Antibody variants against the MJ1398 helix-turn-helix domain

The target is the ArsR-type helix-turn-helix domain of MJ1398, an uncharacterized transcriptional regulator from Methanocaldococcus jannaschii.

Target sequence: VFILSRINLLDEEKVLLNDTRREIYNYILDNPGCHLRELSKNLNKPVSTLTWHLRILEKANLIKSKKFGNRLIYYPADMDMRDLPLLYLKNETQKS

The binder is an antibody Fv with a heavy chain (HC) and a light chain (LC), each numbered sequentially.

Starting design: VH: QITLKESGPTLVKPTQTLTLTCTFSGFSLNKHHIRISWIRQPPGKALEWLASINVIKHERYNPSLKSRLTVTKDTSKNQVVLTMTNMDPVDTATYYCARQRNKTFDYWGQGTLVTVSS VL: DIQMTQSPSSLSTSVGDRVTITCRASQDIPRGLAWYQQKPGKAPKLLIYDASNLQSGVASRFSGSGSGTDFTFTISSLQPEDVATYFCQQAYSQPLTFGQGTKLEIK

This is the structural model for those sequences.
């Protein structure tokens, strides 16, 4: 019996060779707790394009998503638990 | 025990390129939100953040210096290298490498003074 | 860029006194602020992160408070070994920026 759970479905470096995915990932590293509308506005990309790339990044375990109220926020997959409160603070300061 | 140490030249002539190496131990650069950063301090002045890099070569640069800076890493040696082109006497400073956890710097090297003089 | 303004620029006080240093950010940085101690000829040492959280191994006489744009660093009872320069740093957005420092001396 082989342990399939040890096979990485997507190579982290291969996933980030795509310019758009790299741009999205870099934004999330710099702005943990951001949501889709923020990404669309700041990267000037359609929501549908972002959603596709975010799914790939999540499957590659580069980012995670979490529901905060009625928003889905994104953060680096290996974020330290000590730093999770920063996600909440960012969303408290976002007023449109 | 977490340590970082800067190495490289202490005297550089104007227009030359500075190359500094940060050698670290006691931790691995294996989390995306952990970075090695370069920070400098001119004598008697405030600290200035220069650049950072993480495990997947996600580089960040101070925009005011971006055209002059390159940061790279050698994971096999636990080393991060800063290159700064076209040095000028105003770049005279103590250069530190530090472990960046998110956006704070919890461990620092001892620093190396780099003097830029003709 | 977010500018960090510290006050006072220097402070001379007695052992046992309460010391207060303030830091103001040029824009809102919720609780994204850190405090460092730097002794002459040495690298900075992180004391406080997220405005009020004490770094591991740091004496309990050090504390921080504030949010938004106005932050305060306090030493509850000054000790001789606390002679140093103290810096704030905004840990909210890049480029990460530091205050100019407050030099603390003992009378």
């Amino acid at each position: 019996v082989f342990i399939l759970s040890r096979i990485n479905l997507l190579d982290e470096e291969k996933v980030l060779l795509n310019d758009t995915r790299r741009e999205i990932y870099n934004y999330i590293l710099d702005n943990p707790g951001c949501h889709l509308r923020e990404l669309s506005k700041n990267l000037n990309k359609p929501v549908s394009t972002l959603t596709w790339h975010l799914r790939i990044l999540e499957k590659a375990n580069l980012i995670k998503s979490k529901k905060f109220g009625n928003r889905l926020i994104y953060y680096p997959a290996d974020m330290d638990m000590r730093d999770l409160p920063l996600l909440y603070l960012k969303n408290e300061t976002q007023k449109s | 025990q977490i340590t970082l140490k800067e190495s490289g030249p202490t005297l550089v002539k104007p227009t030359q390129t500075l190359t500094l190496t940060c050698t670290f131990s006691g931790f691995s650069l294996n989390k995306h939100h952990i970075r090695i950063s370069w920070i400098r301090q001119p004598p008697g002045k405030a600290l200035e953040w220069l650049a950072s890099i993480n495990v997947i070569k996600h580089e960040r640069y101070n925009p005011s210096l971006k055209s002059r800076l390159t940061v790279t890493k050698d994971t096999s040696k636990n080393q991060v290298v800063l290159t700064m082109t076209n040095m000028d006497p105003v770049d005279t400073a103590t250069y530190y490498c530090a472990r960046q956890r998110n956006k704070t710097f919890d461990y620092w090297g001892q620093g190396t003074l780099v003097t830029v003089s003709s | 860029d977010i500018q960090m303004t510290q006050s006072p620029s220097s402070l001379s006080t007695s052992v046992g006194d309460r010391v207060t240093i303030t830091c103001r950010a040029s824009q809102d940085i919720p609780r994204g602020l850190a405090w460092y101690q730097q002794k002459p000829g040495k690298a900075p040492k992180l004391l406080i992160y997220d405005a009020s959280n004490l770094q591991s191994g740091v004496a309990s006489r050090f504390s921080g408070s504030g949010s938004g744009t106005d932050f305060t660093f306090t030493i509850s009872s000054l000790q001789p070994e606390d002679v140093a320069t103290y810096f704030c740093q905004q840990a909210y957005s890049q480029p990460l920026t530091f205050g100019q420092g407050t030099k603390l001396e003992i009378k």

The site on the target includes a helical stretch from Arg22 to Asp30, strand residue Pro76, a loop from Asp78 to Asp80, and helical residues between Arg82 and Thr93. Every structure and effect on binding described here is computed, not measured. Each variant is compared with the working design, the best so far. At first that is the starting design, which cannot be placed reliably on the target.

Q: What does mutating HC Arg101 to Glu, in CDR-H3, do?

A: The variant ranks just as poorly as the start. The charge reverses, but neither version has a dependable pose from which to read contacts.

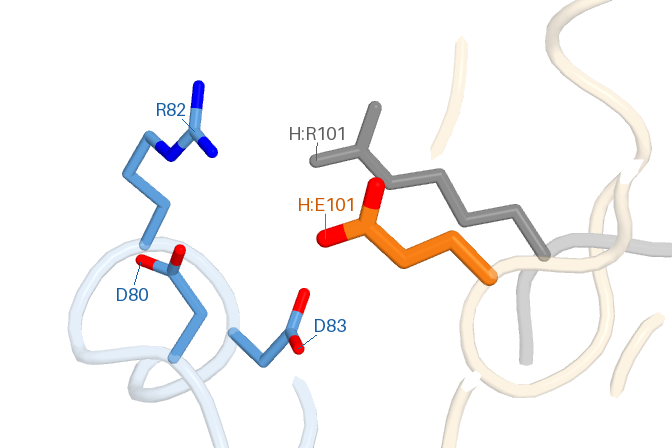
HC Arg101 to Glu, with the old side chain gray, the new one orange, and target Asp80, Arg82 and Asp83 blue. The close-ups each come from a single predicted structure, whose polar contacts are dashed; the text goes by what most predictions agree on, which may be fewer bonds.

Q: What about HC Arg101 to Tyr?

A: It ranks no higher. Trading the positive charge for an aromatic ring leaves the binding mode unresolved.

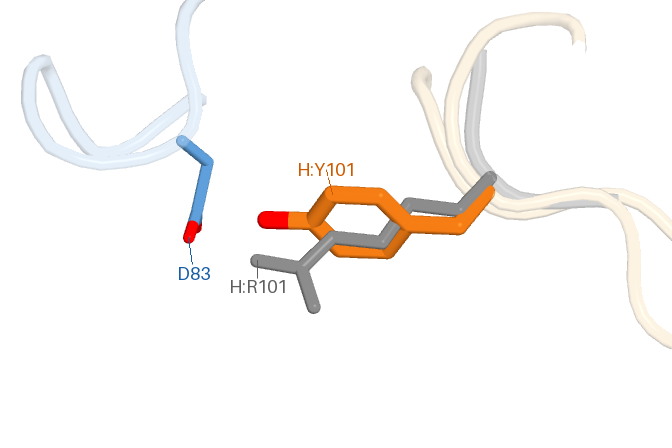
HC Arg101 to Tyr near target Asp83, with the old binder overlaid on the new pose.

Q: How do HC His58 to Gln in CDR-H2 and HC Lys103 to Arg in CDR-H3 fare together?

A: Predicted affinity stays about the same. One position remains polar, the other positive, and the pose uncertain.

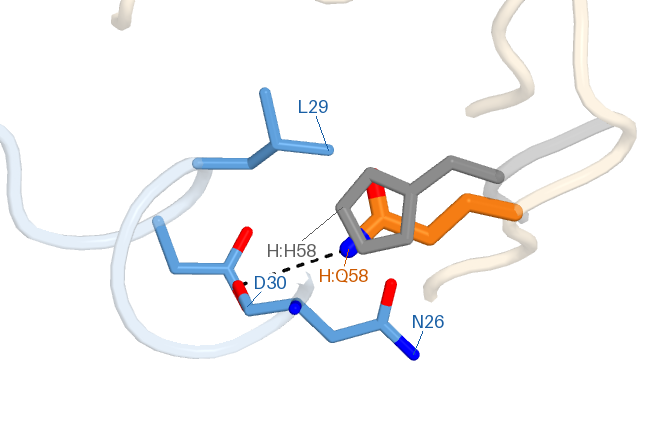
HC His58 to Gln, with target Asn26, Leu29 and Asp30.

Q: What if HC His32 to Tyr, in CDR-H1, accompanies HC Arg101 to Glu?

A: The ranking is equally poor. Adding a larger ring to the charge reversal yields no trustworthy interface.

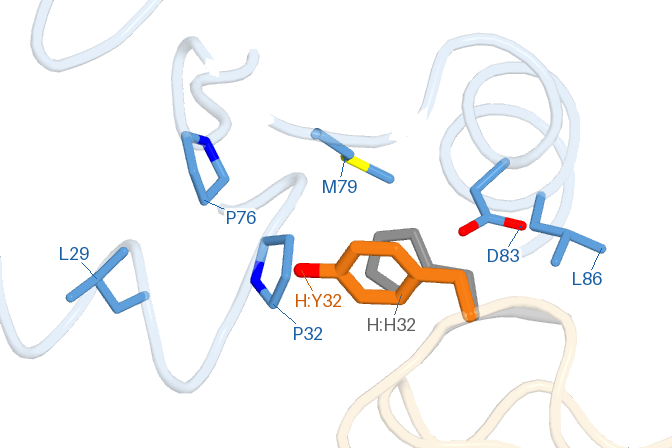
HC His32 to Tyr near target Leu29, Pro76 and Met79, with the old binder overlaid on the new pose.

Q: What follows from HC Asn102 to Asp, in CDR-H3?

A: No gain in affinity is expected. The side chain keeps its shape and becomes negative, but its partners cannot be assigned.

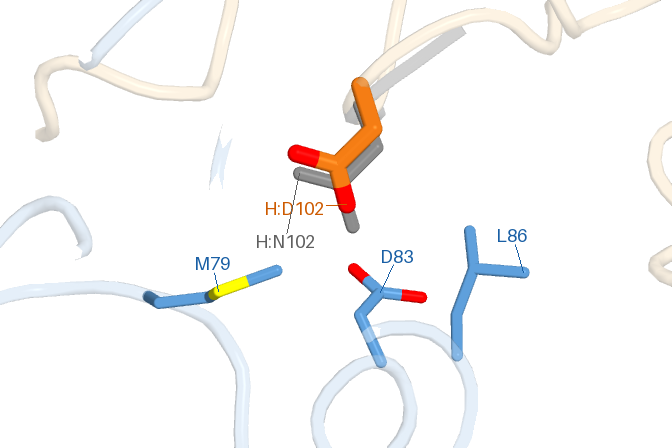
HC Asn102 to Asp, with target Met79, Asp83 and Leu86.

Q: How about HC His32 to Lys with HC Lys103 to Asn?

A: This ranks as low as the start. A positive charge effectively moves from CDR-H3 to CDR-H1 without settling the pose.

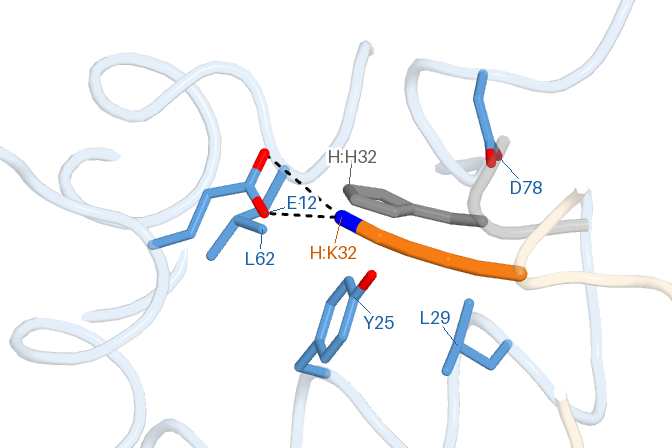
HC His32 to Lys, with target Glu12, Tyr25 and Asp78.

Q: What do HC His58 to Lys and HC Arg60 to His do in CDR-H2?

A: They leave the poor ranking unchanged. With the loop's positive charge relocated, the antibody's placement is still in doubt.

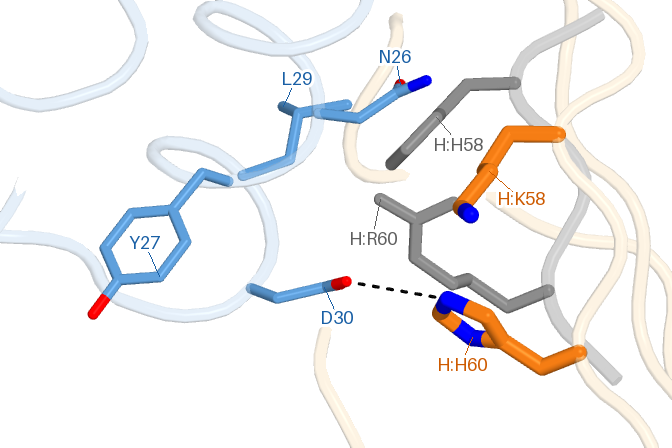
HC His58 to Lys and HC Arg60 to His, with target Asn26, Tyr27 and Asp30.

Q: What happens with HC Ile56 to Lys, in CDR-H2, plus HC Arg101 to Asp?

A: The pair is predicted to be neither helpful nor harmful. It adds one charge and reverses another, again without a credible pose.

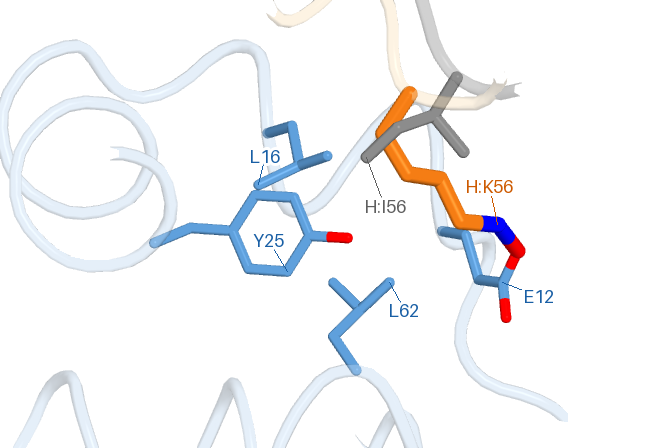
HC Ile56 to Lys, with target Glu12, Leu16 and Tyr25.

Q: And HC Ile56 to Tyr alone?

A: It ranks equally poorly. A ring replaces the branched side chain, and there are no reliable contacts to interpret.

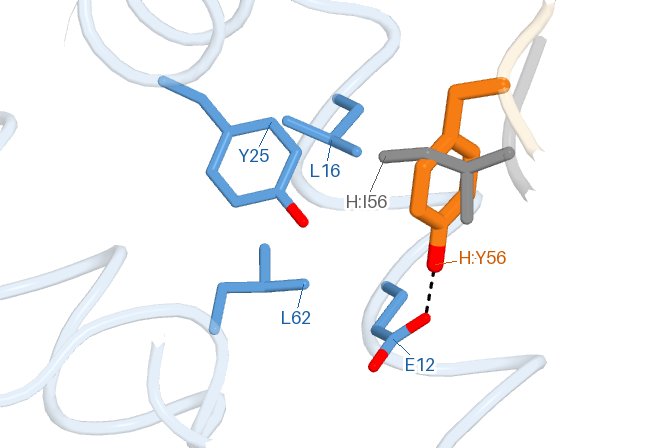
HC Ile56 to Tyr, with target Leu16, Tyr25 and Leu62.

Q: How does HC Arg60 to Val fare with LC Pro30 to Asn, in CDR-L1?

A: The pair is expected to enhance affinity greatly, and it becomes the working design. A defined pose now appears. LC Asn30 rests against target Leu89 and hydrogen-bonds to its backbone, a bond proline's side chain cannot make. HC Val60 only grazes target Asp30, so any benefit there may come from removing arginine's bulk or charge. Neither mutation is tested alone, so the credit cannot be divided.

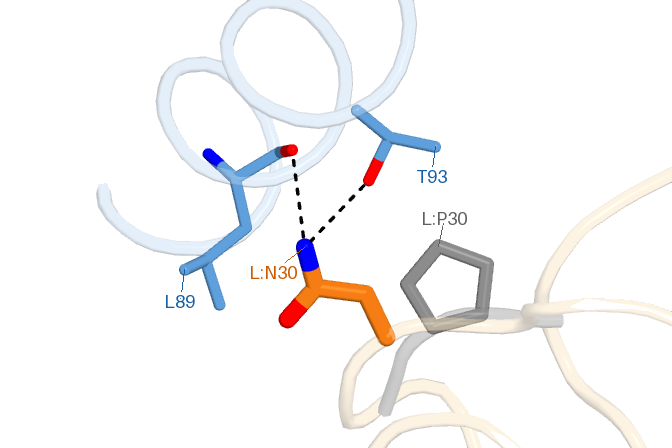
LC Pro30 to Asn, with target Leu89 and Thr93.

Q: What about HC Ile56 to Asp with LC Asp50 to Leu, in CDR-L2?

A: The variant ranks far lower and is set aside. HC Ile56 lies against target Tyr25 and hydrogen-bonds through its backbone to target Arg22. Aspartate instead bonds to that tyrosine and sits near target Glu12, where repulsion is plausible. LC Leu50 keeps the contact with target Leu86 and adds Leu89.

The pose also shifts. HC Lys31 and His32 gain hydrogen bonds to target Asp78, HC His32 trades packing on target Tyr25 for Pro76, and HC His33 loses contacts with target Asp78. Either mutation could be responsible.

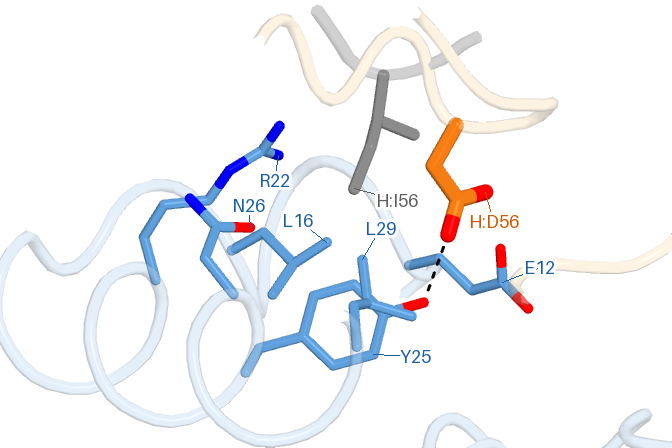
HC Ile56 to Asp, with target Glu12, Arg22 and Tyr25.

Q: What comes of HC Arg35 to Asn in CDR-H1 with HC Lys57 to Asp in CDR-H2?

A: The combination is predicted to be very harmful and is not kept. HC Arg35 forms a salt bridge with target Asp30 and a hydrogen bond to the backbone of target Leu29, whereas the shorter, neutral asparagine scarcely reaches that aspartate. HC position 57 loses a faint contact with target Arg22. The pose moves too, taking HC His32 from target Tyr25 toward Pro76.

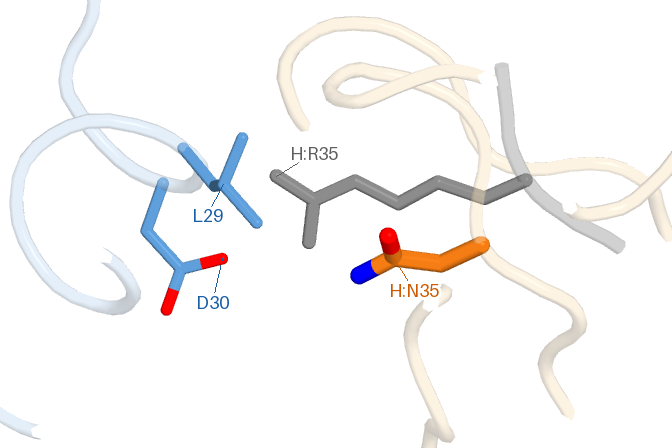
HC Arg35 to Asn, with target Leu29 and Asp30.

Q: What does HC Lys57 to Asp do by itself?

A: It ranks slightly higher and is carried forward. Lysine only brushes target Arg22 and aspartate has no lasting target contact, so the contacts do not explain the gain. The result does point to losing HC Arg35 as the likely problem in the previous variant.

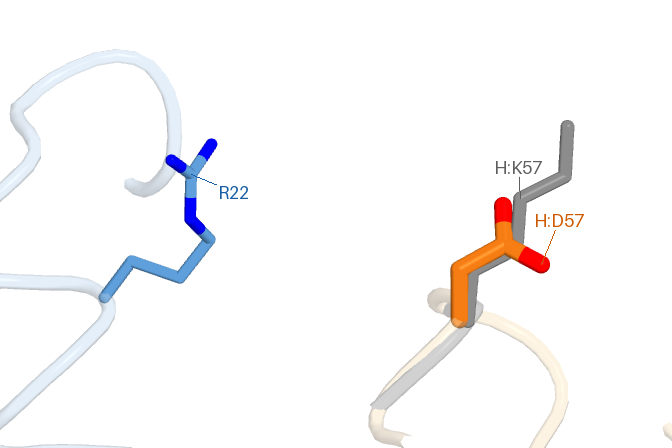
HC Lys57 to Asp, with target Arg22.

Q: How do HC Lys31 to Arg and HC His33 to Ile, both in CDR-H1, fare?

A: They are predicted to be helpful, and both join the working design. HC Arg31 keeps lysine's salt bridge with target Asp80 and adds a hydrogen bond to the backbone of target Asp78. HC Ile33 gives up histidine's hydrogen bonds to target Asp78, but retains packing on target Asp78 and Met79 and extends it to Pro76. Elsewhere, HC Arg101 loses a salt bridge with target Asp83. Arginine's extra hydrogen-bond donors, isoleucine's nonpolar surface, or both may outweigh these losses.

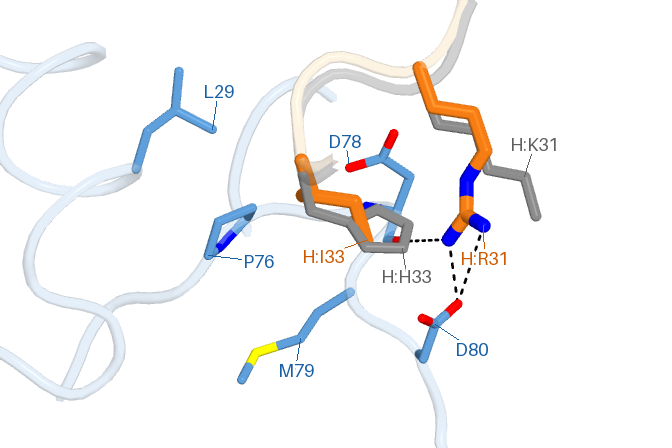
HC His33 to Ile and HC Lys31 to Arg, with target Pro76, Asp78, Met79 and Asp80.

Q: What about HC Ile33 to Thr?

A: It is predicted to be harmless but no improvement, so isoleucine stays. Threonine touches the same residues and adds hydrogen bonds to target Asp78. HC Arg31 gains packing there too, and HC His32 engages target Glu12. However, HC His32 loses packing on target Leu29, HC Ile56 its bond to target Arg22, and HC Arg101 its salt bridge with target Asp80. The gains and losses may cancel.

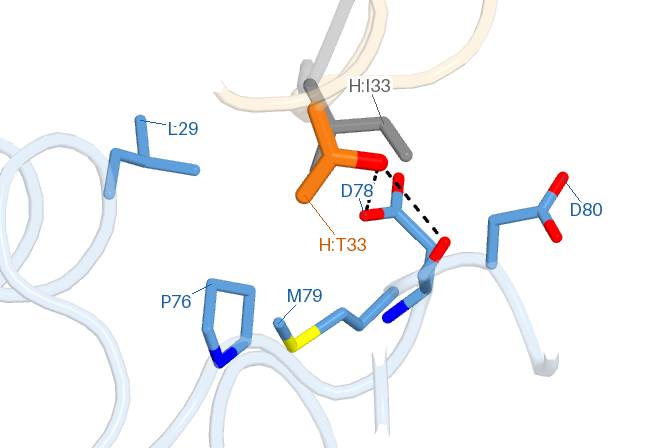
HC Ile33 to Thr, with target Pro76, Asp78 and Met79.

Q: What happens with HC His32 to Met plus HC Ile56 to Gln?

A: The pair is expected to reduce affinity sharply and is dropped. Both original residues press against target Tyr25, and HC His32 also hydrogen-bonds to it and touches target Leu29. With two flexible side chains in their place, no reliable pose remains. Disrupted packing around the tyrosine is a plausible cause, though neither mutation is isolated.

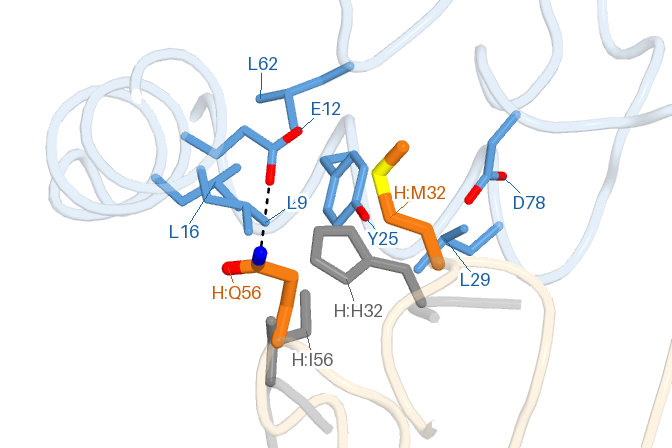
HC His32 to Met and HC Ile56 to Gln, with target Glu12, Tyr25 and Leu29.

The best design overall ranks far above the start and has a confidently modelled interface. It carries HC Lys31 to Arg, HC His33 to Ile, HC Lys57 to Asp, HC Arg60 to Val and LC Pro30 to Asn.

Final design: VH: QITLKESGPTLVKPTQTLTLTCTFSGFSLNRHIIRISWIRQPPGKALEWLASINVIDHEVYNPSLKSRLTVTKDTSKNQVVLTMTNMDPVDTATYYCARQRNKTFDYWGQGTLVTVSS VL: DIQMTQSPSSLSTSVGDRVTITCRASQDINRGLAWYQQKPGKAPKLLIYDASNLQSGVASRFSGSGSGTDFTFTISSLQPEDVATYFCQQAYSQPLTFGQGTKLEIK

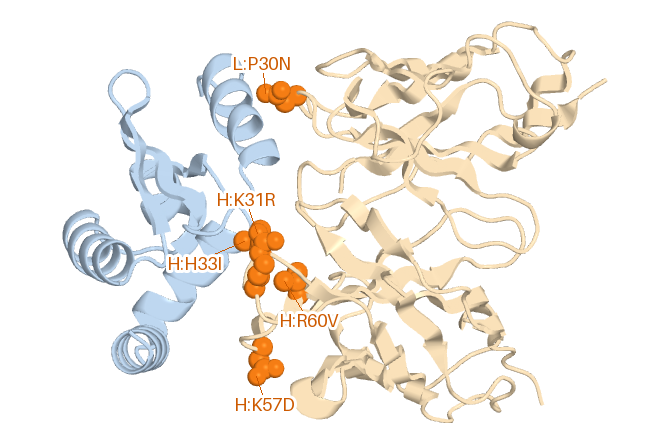
The final complex, with the target pale blue, the binder pale orange, and side chains that differ from the start as orange spheres.

The predictions favor a binder that meets this target's acidic residues with long, positive side chains: HC Arg35 at target Asp30 and HC Arg31 at target Asp80. Around target Tyr25 they favor a hydrogen-bonding ring at HC position 32 together with a hydrophobic residue at HC position 56. Against target Pro76 and Met79, a branched isoleucine or threonine serves about equally at HC position 33. A small polar side chain at LC position 30, reaching target Leu89 and Thr93, is favored in combination with valine at HC position 60. HC His58, Asn102 and Lys103 and LC Tyr92 supply further modelled hydrogen bonds.

The predictions argue against shortening and neutralizing HC Arg35, or replacing HC His32 and Ile56 together with flexible side chains. An acid at HC position 56, near target Glu12, also looks risky, although that evidence comes from a paired mutation.